The target was a U-box domain-containing protein.

Target sequence: EPPDDFFCPITTEVMSEPVMAADGQSYERSAIERWLATKSTSPLTGEALENTGLFPNYSLRRMIRQWQE

Starting nanobody, numbered sequentially along the chain: EVQLVESGGGVVQPGGSLRLSCAASGFLLSRALTYWYRQAAGIERELIASITILGRTNYVDSVKGRFTISRDNSENTMYLQMNSLRAEDTGLYYCTAVLFYKDEDGSFTLDDYWGQGTLVTVSS

The predicted pose of the binder on its target:
Amino acid sequence: EPPDDFFCPITTEVMSEPVMAADGQSYERSAIERWLATKSTSPLTGEALENTGLFPNYSLRRMIRQWQE
Amino acid sequence: EVQLVESGGGVVQPGGSLRLSCAASGFLLSRALTYWYRQAAGIERELIASITILGRTNYVDSVKGRFTISRDNSENTMYLQMNSLRAEDTGLYYCTAVLFYKDEDGSFTLDDYWGQGTLVTVSS
């Protein structure tokens, strides 16, 4: 079974394209993009995000893909 | 029909405790992102606590160590245990839920729900 860190906090599924948001958490790209289309808050905490930027988390993506092999 | 109903508010002395309940109907809280907000008179609503679908909790600094959020999936109810209450905790307390799910076409839908609020008064 995958480590908890591999699961997207809002889809509850293992991420295929993890991106980091301004709250320091990683989400599935398609899910957090939908969230940010109408909200500017952290899905985890509800607190306002400093910005809506998303940065690929290549280290996490590599770990997930290695686990799936 | 989706509903969130808060209860458990009341008048309490400083240092006292209250437990708020947020009962959900029409959806499963175990499948939602859920939050508690509060609003004092003349002030904007403020987030105080959250619990994720996977059960992770978060609190704003002003309530850390005094408030505990929890969820009972068998009763479909979220709770806020409030200890060591202070005068500044007085306000109307709301629970909220965000349903986030994938539609048949693979796109995501996001629905917000709010309860009516339950009043907490901390006074001597």

All structures and changes in binding described here were predicted, not measured.

## Variant 1

L33F+I53R+N58H+F108Y gave higher predicted affinity than the starting nanobody. In CDR2, R53 traded packing against target I10 and T12 for a hydrogen bond to the I10 backbone, while H58 kept target T45 and added a hydrogen bond to E47. F33 (CDR1) and Y108 (CDR3) retained their packing partners, although hydrogen bonds to target R34 and Q25 disappeared. The new polar contacts may have helped, but no substitution was tested alone. This became the reference.

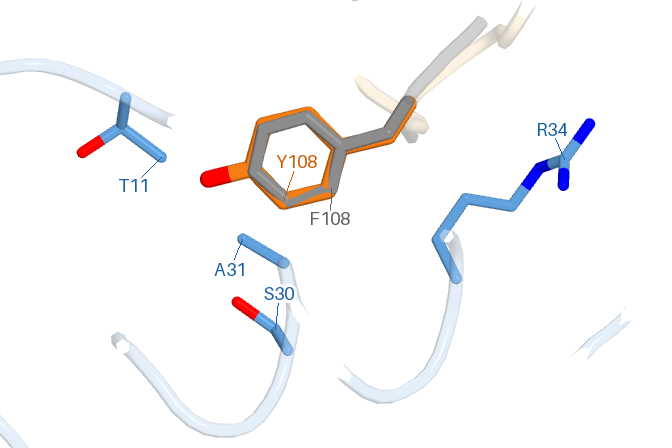
F108Y beside target T11, S30, A31 and R34, with the old side chain gray, the new one orange and target residues blue. Throughout, dashed lines are the polar contacts of just the one model drawn; the description keeps to bonds found in a majority of the models.

## Variant 2

Y35H+S50D+V98I+Y108W was predicted to bind far worse than the reference. No reliable complex emerged to explain why. Previously, binder Y35 (CDR1) and S50 (CDR2) had hydrogen-bonded to the backbone of the target's P43–T45 loop, an arrangement likely sensitive to side-chain geometry.

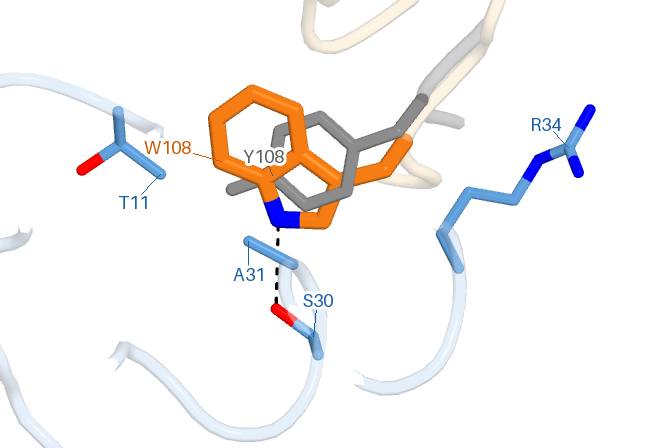
Y108W near target T11, S30, A31 and R34.

## Variant 3

With T52S+H58K in CDR2, predicted binding was weaker. S52 lost threonine's glancing contact with target L44. K58 still lay against target T45 but no longer engaged E47, suggesting that a complementary charge did not replace histidine's fit.

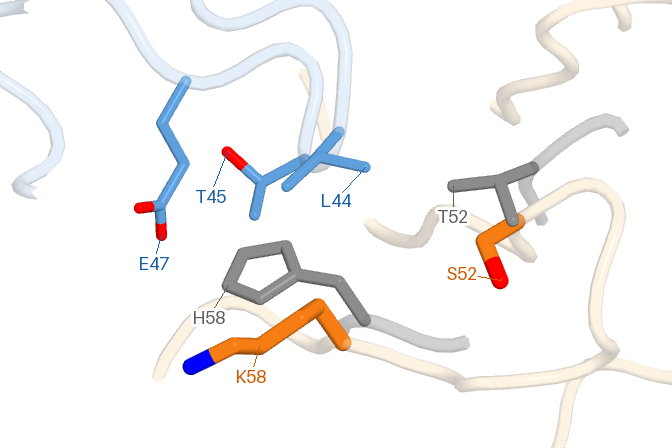
H58K and T52S with target L44, T45 and E47.

## Variant 4

The CDR3 pair F100Y+L110D was expected to be a much weaker binder. Y100 added a hydrogen bond to the target A31 backbone, and D110 exchanged packing against target W35 and K39 for salt bridges with R34 and K39. These bonds may not have repaid the cost of stripping water from polar groups and removing leucine from the tryptophan.

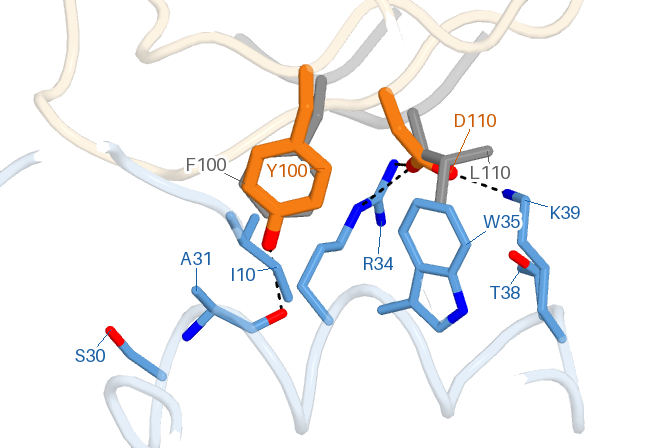
F100Y and L110D among target A31, R34, W35 and K39.

## Variant 5

L28A+F100V+T109N+L110F left predicted affinity about the same. V100 only grazed target I10, giving up A31 and R34, while the larger F110 reached I10, R34 and W35, possibly compensating. N109 hydrogen-bonded to target R34, and CDR1 position 28 had no lasting contact either way. The reference was retained.

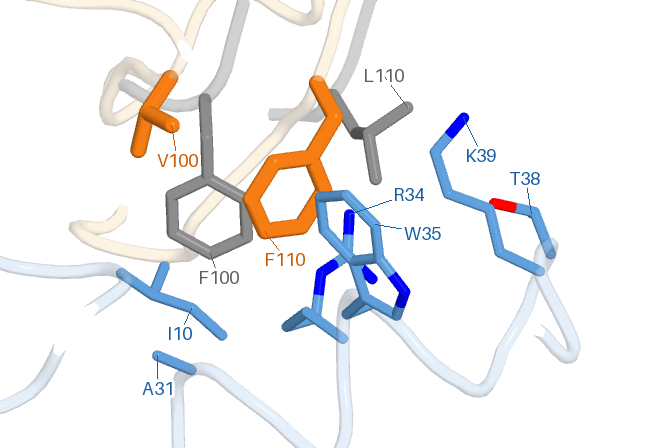
L110F and F100V around target I10, R34 and W35.

## Variant 6

Predicted affinity was much lower for F33L+H58A. L33 touched target P43 but not I10 or W35, which phenylalanine had covered, and A58 lost both packing and hydrogen bonding to target E47. Either smaller side chain could have been responsible.

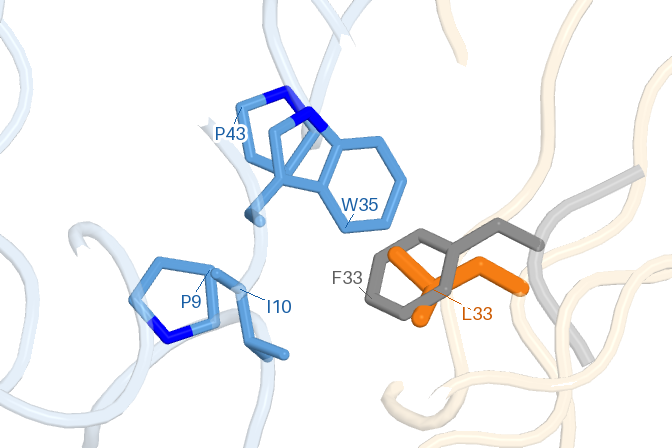
F33L beside target P9, I10, W35 and P43.

## Variant 7

Y35F+R56Y+V98K+Y108F made predicted binding far weaker, and the complex could not be modelled with confidence. F35 lacked the hydroxyl that had bonded to target P43, and K98 put a positive charge where the CDR3 valine had met target W35 and K39. Both were plausible but unconfirmed liabilities.

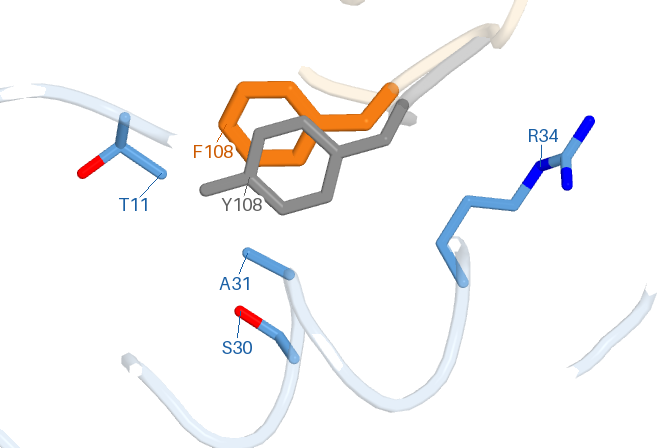
Y108F laid onto the reference pose, near target T11, S30, A31 and R34.

## Variant 8

F33Y+Y108Q was predicted to bind much worse. Y33 hydrogen-bonded to the target P9 backbone but left I10 and W35. Q108 bonded to target S30 and R34 but gave up the ring's packing across T11, A31 and R34. New hydrogen bonds apparently did not offset the lost aromatic coverage.

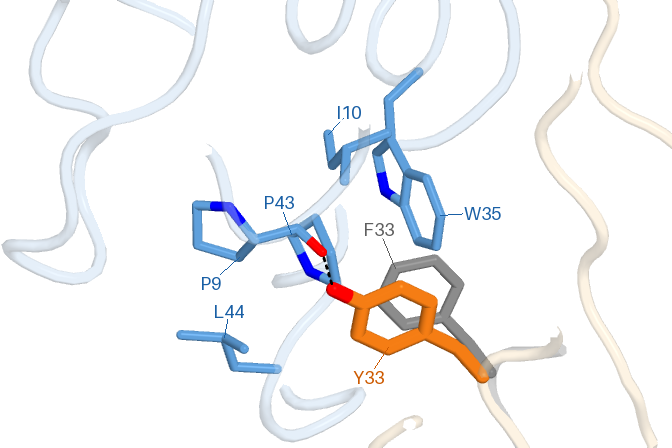
F33Y with target P9, I10, W35, P43 and L44.

## Variant 9

For Y35W+D112S, predicted affinity was far lower. The binder's new tryptophan met target W35 and G46 but lost tyrosine's hydrogen bond to P43. In CDR3, S112 reduced a salt bridge with target K39 to a hydrogen bond. The cost of each loss could not be separated.

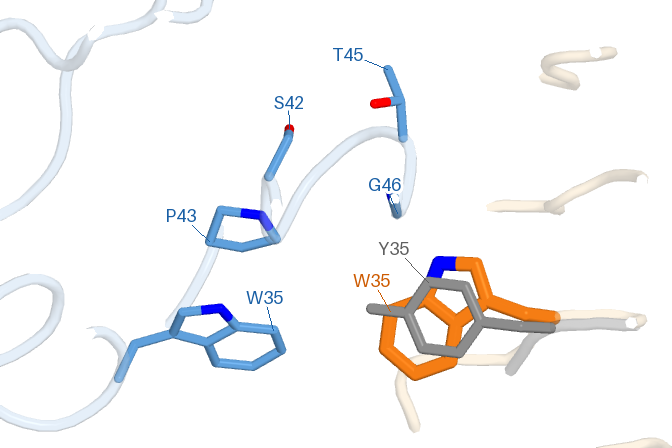
Binder Y35W near target W35, P43, T45 and G46.

## Variant 10

Y35N+S50T+R53P+H58Y was expected to be a far weaker binder. N35 made no stable contact, and T50 only brushed target L44 and T45. P53, unable to donate a hydrogen bond, rested on target T12 instead of bonding to I10, and Y58 lost target E47. Together, these changes seemed to dismantle the polar grip on the target's loops.

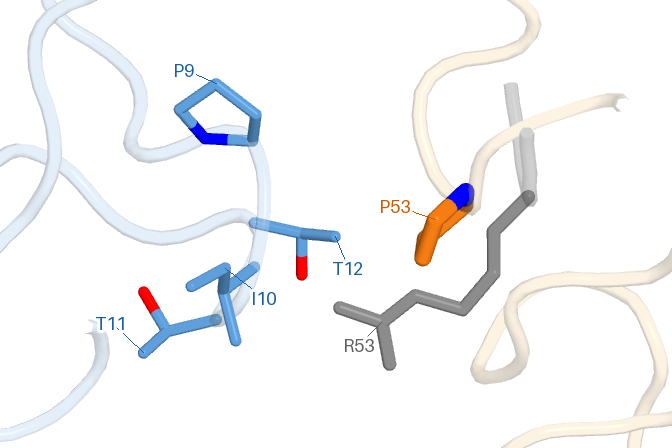
R53P alongside target P9, I10, T11 and T12.

## Variant 11

Predicted binding was much weaker with T52Y+H58Y+V98Q+T109R. Y52 packed against target L44, Q98 kept valine's partners, and R109 skimmed target R34. The clearest loss was again the bond from binder position 58 to target E47, although placing a polar glutamine against target W35 may also have hurt.

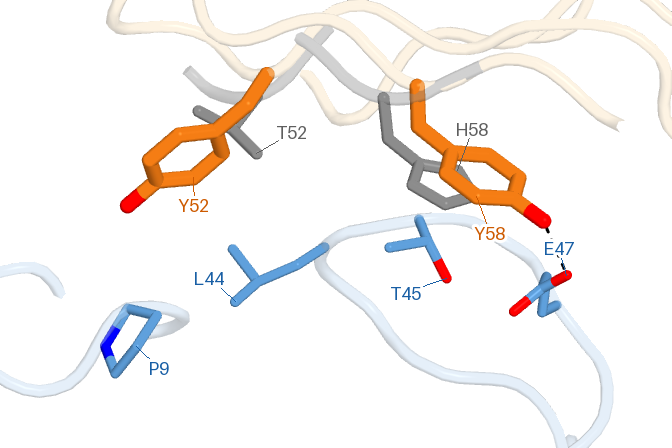
H58Y and T52Y with target L44, T45 and E47.

## Variant 12

F33Q+Y35R+V98F+Y108N had far lower predicted affinity. With no dependable pose, its contacts offered no explanation. Replacing aromatic rings with polar or charged side chains plausibly removed packing around target I10, A31 and P43.

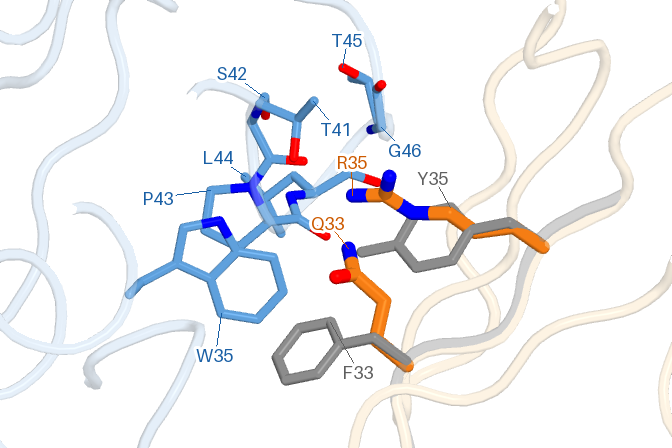
Y35R and F33Q laid onto the reference pose, near target W35, P43 and T45.

## Variant 13

T109E+L110Q in CDR3 was predicted to bind worse. E109 formed a salt bridge with target R34 where threonine had made no lasting contact. Q110 hydrogen-bonded to target T38 but abandoned W35 and K39, again hinting that this position suited a hydrophobic side chain.

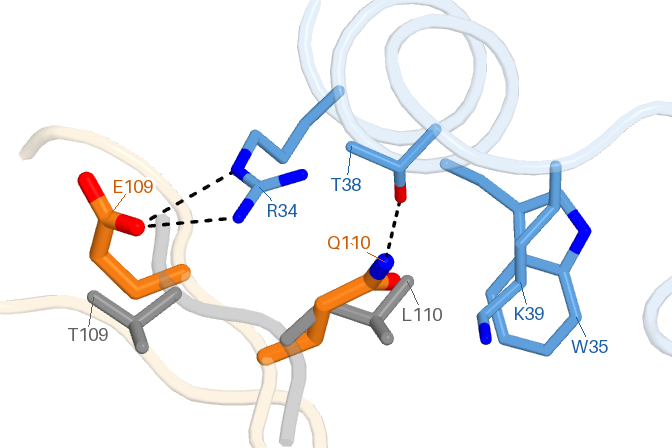
L110Q and T109E beside target R34, W35, T38 and K39.

## Variant 14

L54R+R56T in CDR2 was predicted to bind better. L54 had lacked a stable partner, whereas the long, positive R54 formed a salt bridge with target D4. T56 gave up only faint contacts with target Q25 and L44. The salt bridge was the likelier cause, though it was not isolated. This became the new reference.

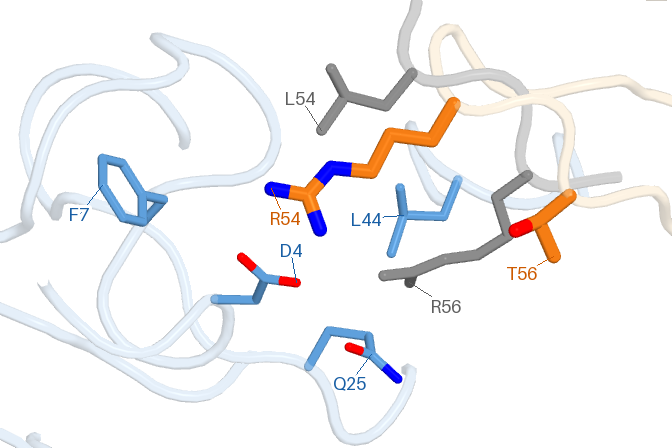
L54R and R56T with target D4, F7, Q25 and L44.

## Variant 15

Against the new reference, F33W+V98T+F100R+Y108F was expected to be a much weaker binder. Its placement was too uncertain to show why. R100 may have been repelled by target R34, which phenylalanine had packed against, and W33 may have been too bulky.

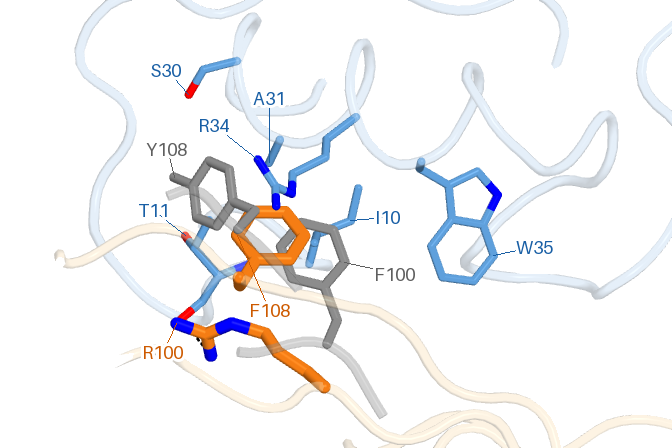
Y108F and F100R near target I10, A31, R34 and W35.

## Variant 16

Y35F+H58D+Y108F+L110F gave far weaker predicted binding. Without their hydroxyls, F35 and F108 lost hydrogen bonds to target P43 and S30, respectively. D58 brought a negative charge close to target E47, probably turning attraction into repulsion. Binder F33 also slipped away from target W35 and P43.

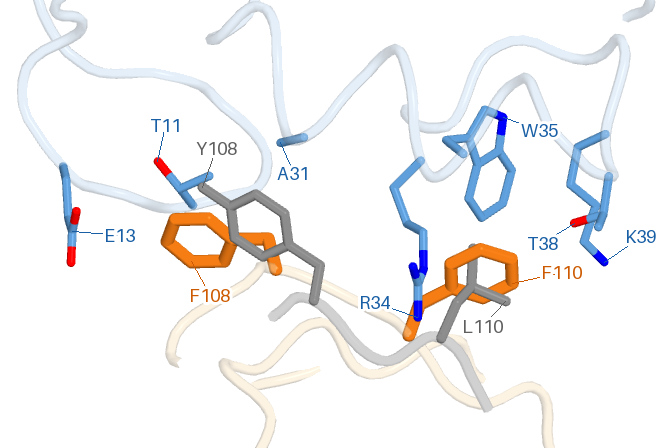
Y108F and L110F among target T11, A31, R34, W35 and K39.

## Variant 17

Predicted affinity was essentially unchanged by F100V+L110F. As in variant 5, V100 withdrew from target A31 and R34, while F110 left K39 and covered I10, R34 and W35. This suggested that either CDR3 position could supply the ring for this patch. The reference was kept.

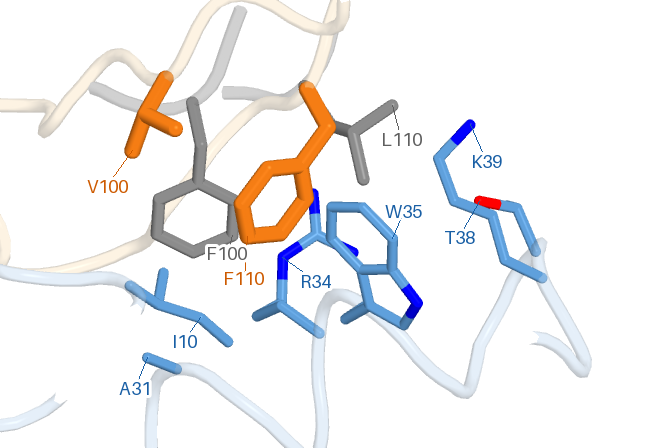
L110F and F100V with target I10, R34, W35 and K39.

## What the predictions favor

The best design was variant 14, carrying L33F+I53R+L54R+R56T+N58H+F108Y. It was predicted to bind better than the starting nanobody, and its interface was modelled with moderate confidence.

Final sequence: EVQLVESGGGVVQPGGSLRLSCAASGFLLSRAFTYWYRQAAGIERELIASITRRGTTHYVDSVKGRFTISRDNSENTMYLQMNSLRAEDTGLYYCTAVLFYKDEDGSYTLDDYWGQGTLVTVSS

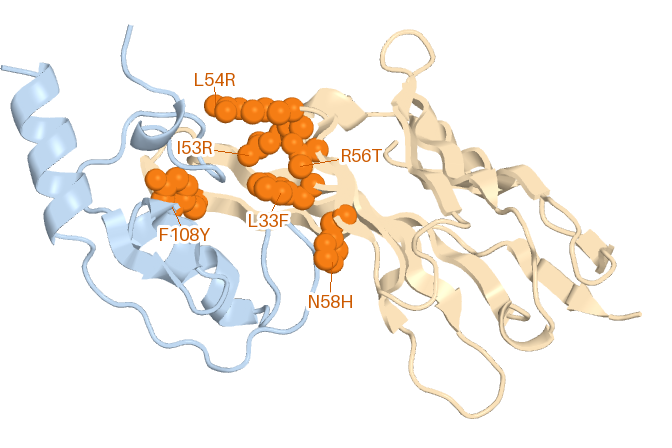
The final complex, with the target pale blue, the binder pale orange and side chains that differ from the start as orange spheres.

Because substitutions always came in groups, preferences at single positions remain inferences. The predictions favor hydrophobic cover around target I10, A31, R34 and W35, supplied by binder F33, V98, F100, Y108 and L110, with V100 plus F110 a comparable alternative. Around that patch they favor well-placed polar groups: binder Y35 and S50 bonding to the target's P43–T45 backbone, R53 to the P9–I10 backbone and H58 to E47, with binder R54 and D112 pairing with target D4 and K39, respectively.

They disfavor replacing binder Y35 or H58, bringing like charges together, and trading hydrophobic packing at binder positions 33, 108 or 110 for extra hydrogen bonds or salt bridges.